# A nanobody against a HEPN domain-containing protein

The binder covered a surface of helices and loops on a HEPN domain-containing protein from Pseudomonadota, where nonpolar and aromatic side chains lay among charged ones. All structures were modeled, and every effect on binding is a computed estimate that no experiment has checked.

Target sequence: MENYREAAIRHLNDSERLLKINSVDNAGHLIGFAAECAIKYKIELNNSDNPKLHFPYILAAAKKRLTGRECKSLFSVLSSKEDVLKGWDINYRYYANGTMRSEDVSKWILQTKRIFAAAGIRNKK

Starting nanobody (VHH): QVQLQESGGGLVQAGGSLRLSCAASGRTSSLSVMGWYRQAPGKEREFVATIVGGEYTFYADSVKGRFTISRDNAKNTVYLQMNSLKPEDTAVYYCAANEEEPGYHSLYRGRGSFYWGQGTQVTVSS

Predicted structure:
């Protein structure tokens, strides 16, 4: 049974831990799922069916589902001029070691924290 | 066993509009993604627009707000409405289809298990 809130929190926390120990490729891979799960959590709260999509495609599908005043904050974050998680790729799970850059992963982590805030997800101990 | 046939290319003045069509035939029921790429002389092929599941659209930054992709699922046909055309839009436009959603890098580079049309020339005069 899916729990998007718990999955989002787990993936964000594990991504940060992996980055701290210089496991950049898996940190980068997990942060895409953290952001995806946070978006799906808010879609679920908005009583909409969740799309079976990853970044970048989830952005367009989410904006169609995140309607109404309660979704305005997340809609705004997802509609920023620079696409959140730009460059994230589901196929990272098959790529060679050292493909990802830590600066990209750090940027995606910050963007994911903004998504969490806009989705109403509290990620603190 | 999917064939893609583009039409609608031609010569147009800057600021003008064109509508491209791409009809898919063969085993079209398995297609998840259809889209458009373009290649200008001396340049690498670049991503233009894609439609996923006939519904979700994604555009290159250079064409956002000017181009619109749509799909008629009954006809297995995808369209690219190109408005406010600029000379830098001059290229051969290729219809492309995929049974799966490509990852970000494969999408932008047009790599993976794509079916391709033969291309249609769009020329925008200044």
């Amino acid at each position: 049974m899916e729990n998007y809130r718990e999955a989002a929190i787990r993936h964000l926390n594990d991504s940060e831990r992996l980055l701290k120990i210089n496991s950049v490729d898996n940190a980068g891979h997990l942060i895409g799922f953290a952001a995806e799960c946070a978006i799906k959590y808010k879609i679920e709260l908005n009583n909409s069916d969740n799309p079976k999509l990853h970044f970048p495609y989830i952005l367009a599908a989410a904006k169609k589902r995140l309607t109404g005043r309660e979704c305005k904050s997340l809609f705004s974050v997802l509609s920023s001029k620079e696409d959140v998680l730009k460059g994230w790729d589901i196929n990272y799970r098959y790529y060679a070691n050292g493909t990802m850059r830590s600066e990209d992963v750090s940027k995606w982590i910050l963007q994911t924290k903004r998504i969490f805030a806009a989705a109403g997800i509290r990620n603190k101990k | 066993q999917v064939q893609l046939q583009e039409s609608g290319g031609g010569l147009v003045q800057a600021g003008g509009s064109l509508r491209l069509s791409c009809a898919a035939s063969g085993r079209t029921s398995s297609l998840s993604v259809m889209g458009w790429y373009r290649q200008a002389p001396g340049k690498e092929r670049e991503f233009v627009a894609t439609i996923v599941g006939g519904e979700y659209t994604f555009y290159a930054d250079s064409v956002k707000g000017r181009f619109t992709i749509s799909r008629d699922n009954a006809k297995n046909t995808v369209y690219l409405q190109m408005n406010s055309l600029k000379p830098e839009d001059t290229a051969v436009y290729y219809c492309a289809a995929n049974e799966e959603e490509p990852g970000y890098h494969s999408l932008y580079r047009g790599r993976g298990s794509f079916y391709w049309g033969q291309g249609t020339q769009v020329t925008v005069s200044s």

Residues are numbered sequentially along each chain, not by an antibody scheme. The binder's CDR2 lay against the target's stretch from L53 to R65, while CDR3 reached from target P56 and Y57 to the loop around D89. Binder framework residues D61 and K64 formed salt bridges with target K86 and D83, respectively. Each mutant was made from, and compared with, the working design, meaning the best binder up to that point.

## CDR3 between target Y57 and D89

The change Y104R replaced a binder tyrosine that rested against target P56, G87 and D89. This mutant was far inferior by the score. It could not be placed reliably on the target, perhaps because a flexible, charged arginine was a poor substitute for a flat ring lying over proline and glycine.

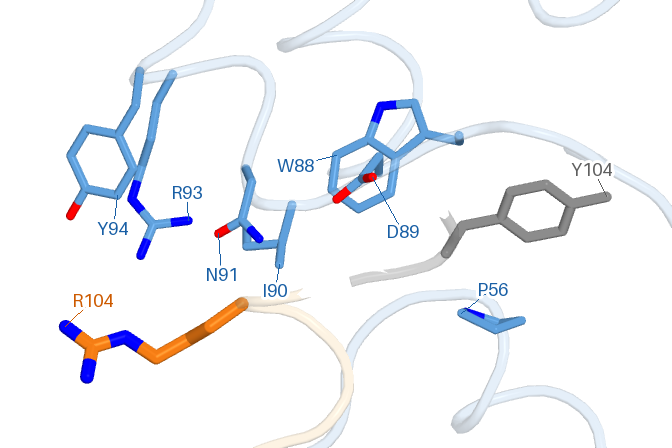
Y104R laid onto the earlier design's pose, with the old side chain gray, the new one orange and target residues, including P56, W88 and D89, blue. In every panel, a dashed line is a polar contact in that particular model; some don't hold up in repeat predictions, and the text doesn't count them.

Y104L altered the same tyrosine and came with S106K, at a binder serine that only grazed target D89 and N91. By the score, the pair was also greatly inferior. No dependable binding arrangement emerged, and the loss of the ring could not be separated from the arrival of the lysine.

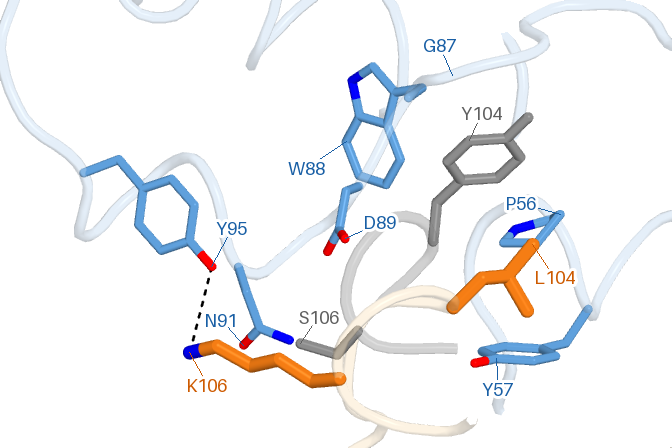
Y104L and S106K, with target residues including P56, G87, D89 and N91.

Binder E101 lay against target Y57, and E101L exchanged it for leucine. The mutant was superior by the score and became the working design. Leucine kept the contact, while binder F58 gained contacts with target Y57 and A60. A hydrocarbon side chain probably suited the aromatic surface better than a carboxylate, which is costly to withdraw from water.

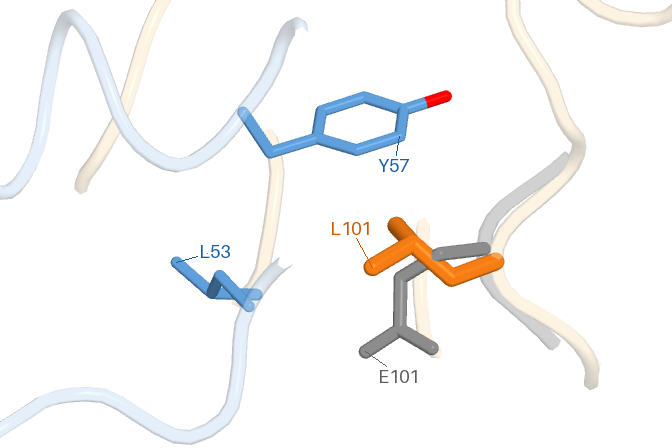
E101L beside target L53 and Y57.

G103R put arginine in place of a binder glycine that lightly brushed target Y57, D89, I90 and N91. The score rated it far inferior. Its position on the target was uncertain; a large side chain may have lacked room, or the loop may have needed glycine's backbone freedom.

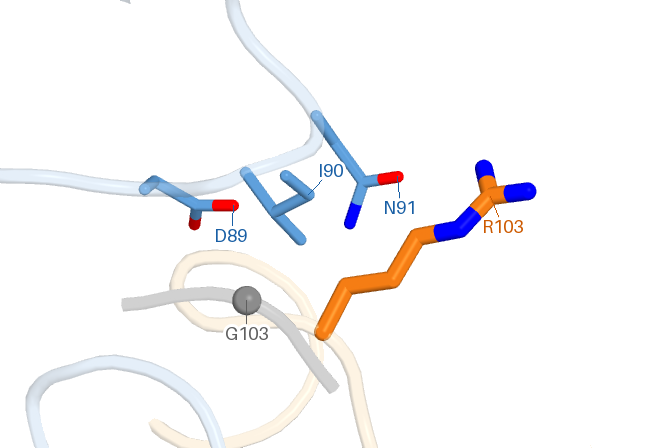
G103R with target D89, I90 and N91.

## CDR1 and CDR3 around target Y57

In CDR1, V33L lengthened a binder residue that had no lasting contact with the target. The result was about equal by the score, and valine was retained. Leucine just reached target Y57, apparently too lightly to matter.

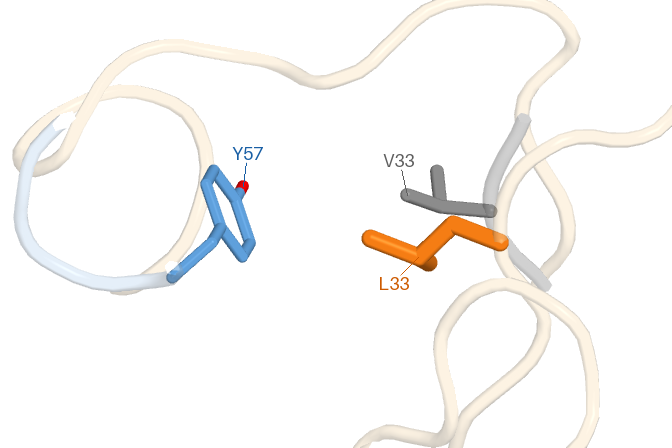
V33L near target Y57.

One mutant combined L101E, which restored glutamate beside target Y57, with H105I. Binder H105 had touched target D89 and Y92 and made two hydrogen bonds to D89, one through backbone. The combination proved far inferior by the score, with no trustworthy placement. The reversal undid an earlier gain, and isoleucine's side chain cannot form hydrogen bonds, so both changes may have contributed.

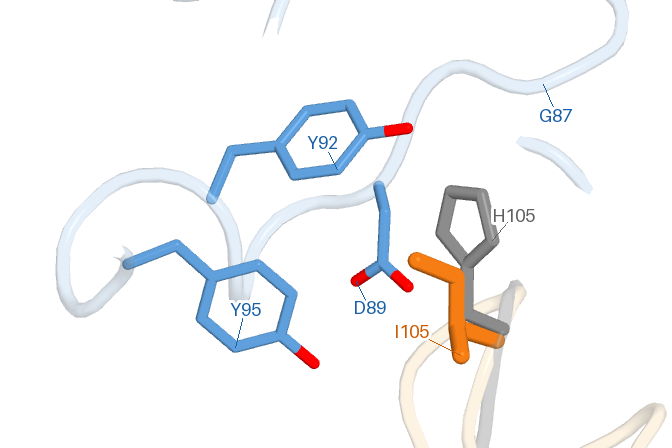
H105I with target G87, D89, Y92 and Y95.

L107A shortened another binder leucine that leaned on target Y57. It was inferior by the score. Alanine scarcely reached the tyrosine, suggesting that leucine's length provided useful nonpolar contact.

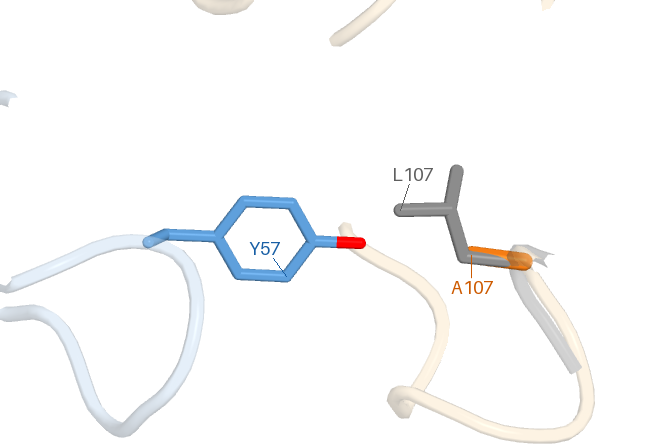
L107A beside target Y57.

P102W and H105Y placed large aromatic side chains at two binder positions, where proline had made a backbone hydrogen bond with target Y57 and histidine had bonded to target D89. This mutant scored as far inferior, and its binding mode was unresolved. Added bulk, loss of proline's rigidity and loss of histidine's bonding geometry were all plausible causes.

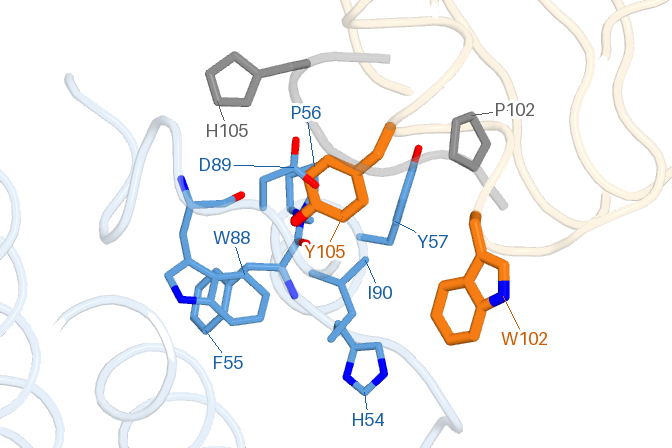
H105Y and P102W laid onto the earlier design's pose, with target residues including P56, Y57 and D89.

L101Q offered target Y57 a neutral amide in place of the binder leucine that lay against it. By the score, glutamine was inferior. It only skimmed target K52, L53 and Y57, and binder F58 lost its contacts with target Y57 and A60. Leucine's advantage over glutamate therefore seemed to involve nonpolar surface, beyond the mere removal of charge.

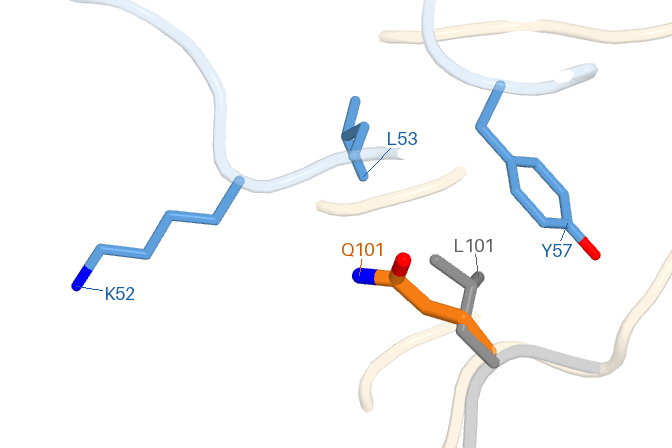
L101Q with target K52, L53 and Y57.

## The target's helical face and the CDR2 and CDR3 loops

Binder Y56 contacted target L53, A60, A61 and K64 and formed a hydrogen bond with target R65. Y56F removed its hydroxyl, while P102W again replaced the proline bonded to target Y57. The pair was far inferior by the score and gave no reliable complex. Both mutants carrying P102W had fared badly, which cast suspicion on that change, but neither isolated it.

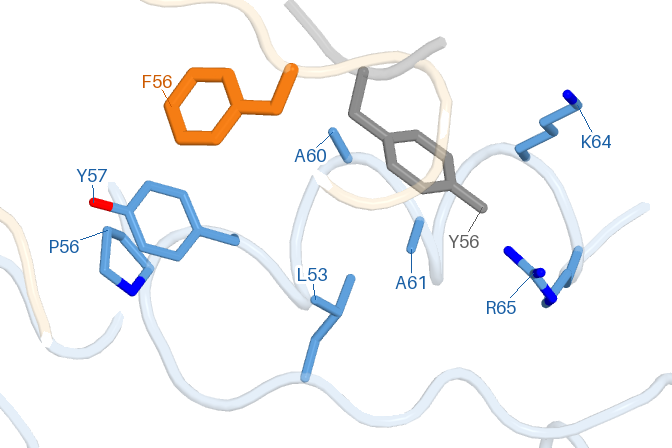
Y56F with target residues including L53, A60, A61, K64 and R65.

Y56V made the same binder tyrosine much smaller, and the accompanying L101I replaced the leucine on target Y57 with its isomer. Superior by the score, this mutant became the working design. Binder V56 touched target L53, Y57 and A61, and binder I101 stayed on Y57, although binder F58 no longer contacted target Y57 or A60. The hydrogen bond to target R65 was thus dispensable here. Compact, branched side chains may have fitted well, but neither change could be credited alone.

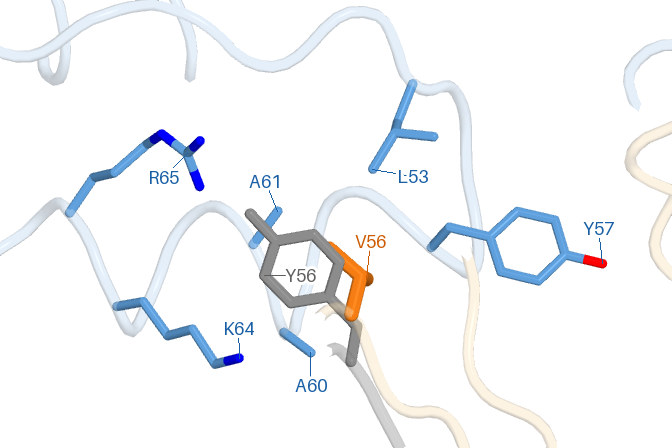
Y56V with target residues including L53, Y57, A61 and R65.

E99R reversed the charge of a CDR3 residue that made no consistent contact with the target. The score was essentially unchanged, so glutamate stayed. Arginine found no regular partner either, which probably explained the indifference.

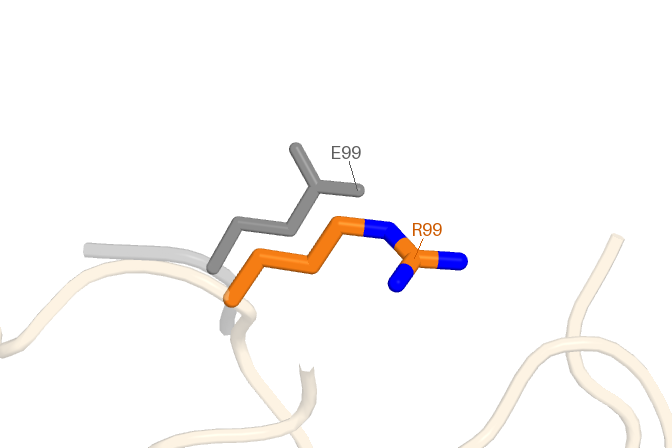
E99R, with no target residue near enough to be drawn.

H105V changed only the binder histidine that bonded twice to target D89 and touched target Y92. The mutant was inferior by a wide margin. Valine lost both hydrogen bonds and the tyrosine contact, keeping just a glancing touch on D89. This acidic site appeared to favor a hydrogen-bonding partner of histidine's size, consistent with the earlier mutants containing isoleucine or the larger tyrosine.

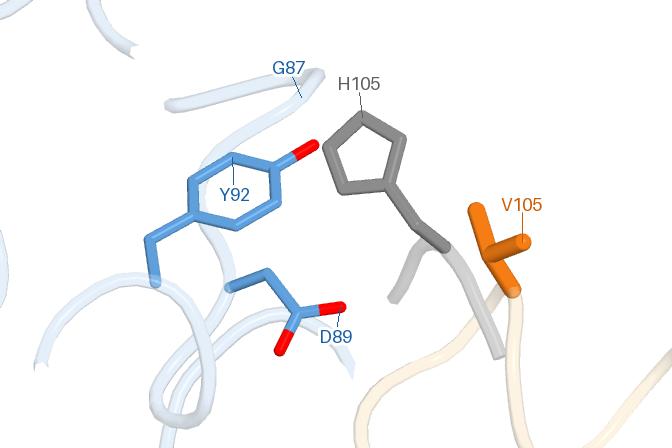
H105V with target G87, D89 and Y92.

In CDR2, F58W enlarged a binder ring that sat on target P56. Tryptophan was superior by the score and joined the working design. It kept P56 and reached target L59 and D83, while binder V56 lost contact with target Y57. The broader ring probably helped by covering more of the helix and the neighboring loop.

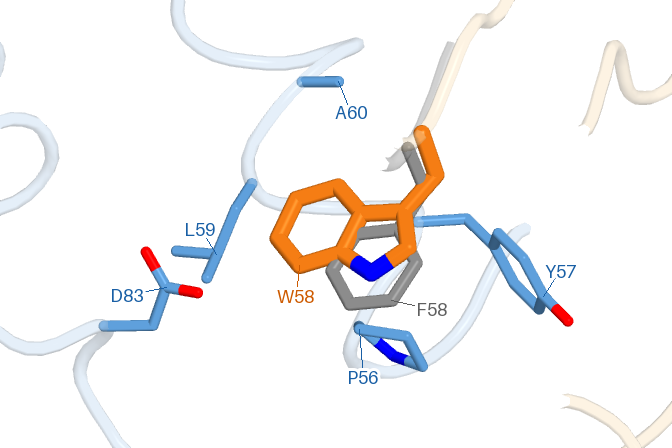
F58W with target P56, Y57, L59, A60 and D83.

## CDR3 over target P56 and G87

G103D and Y104T altered adjacent binder residues: the glycine that skirted target Y57 and D89 to N91, and the tyrosine on target P56, G87 and D89, which by now also made a backbone hydrogen bond to D89. Together they were far inferior by the score. The binder shifted, with its D103 touching target N91 and hydrogen-bonding to target Y95, and its T104 bonding twice to target D89. Binder E55 gained a salt bridge to target K64, binder V56 traded target L53 for Y57 and A60, and binder W58 lost target L59 and D83. The new polar links apparently did not compensate for the lost aromatic contacts, though each change's share was unknown.

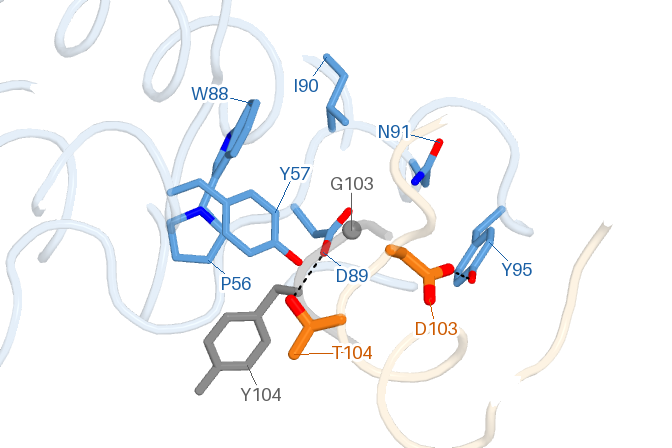
Y104T and G103D, with target residues including P56, D89, N91 and Y95.

Y104N alone substituted a small amide for that binder tyrosine on target P56, G87 and D89. The score placed it far below the working design. Asparagine kept P56 and the backbone bond to D89 and added a hydrogen bond to target Y57, but no longer lay against G87 or D89. Binder V56 and W58 rearranged their contacts as in the preceding mutant. The broad ring seemed to matter both locally and in positioning CDR2.

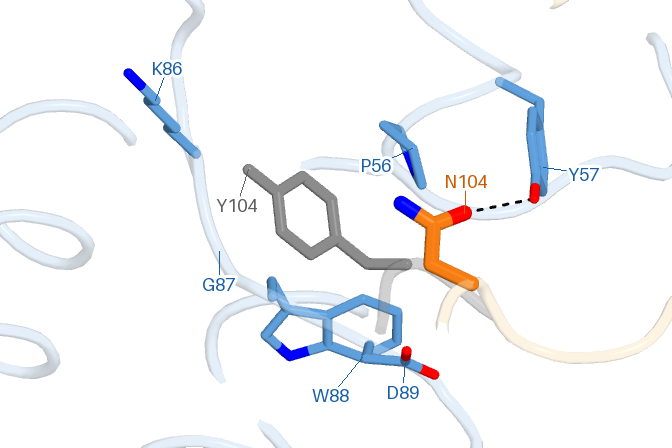
Y104N with target residues including P56, Y57, G87 and D89.

## The interface as a whole

The best design carried Y56V, F58W and E101I, the last reached by way of leucine. It was far superior to the starting nanobody by the score, and its interface was predicted with confidence.

Final sequence: QVQLQESGGGLVQAGGSLRLSCAASGRTSSLSVMGWYRQAPGKEREFVATIVGGEVTWYADSVKGRFTISRDNAKNTVYLQMNSLKPEDTAVYYCAANEEIPGYHSLYRGRGSFYWGQGTQVTVSS

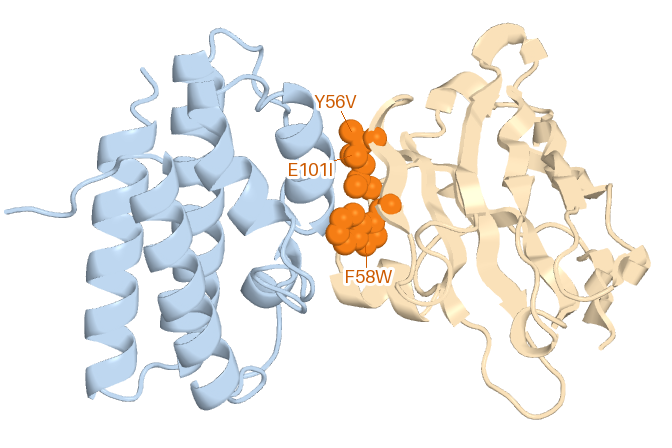
The final complex, with the target pale blue, the binder pale orange and side chains that differ from the start as orange spheres.

The predictions favored nonpolar cover around target Y57, supplied by binder V52, L107 and isoleucine or leucine at 101. Along the same helix they favored tryptophan at binder position 58, and valine at 56 when paired with I101. Toward the target's D89 loop, they favored keeping the binder's Y104 for its broad ring and H105 for its hydrogen bonds. Binder G103 also appeared worth preserving, as did P102, although that proline was never changed alone. The framework salt bridges persisted but went untested.

The changes to avoid, by these predictions, were polar side chains at binder position 101, shortening at 107, bulk or charge at 103, and loss of the rings at 104 and 105, even in exchange for new hydrogen bonds.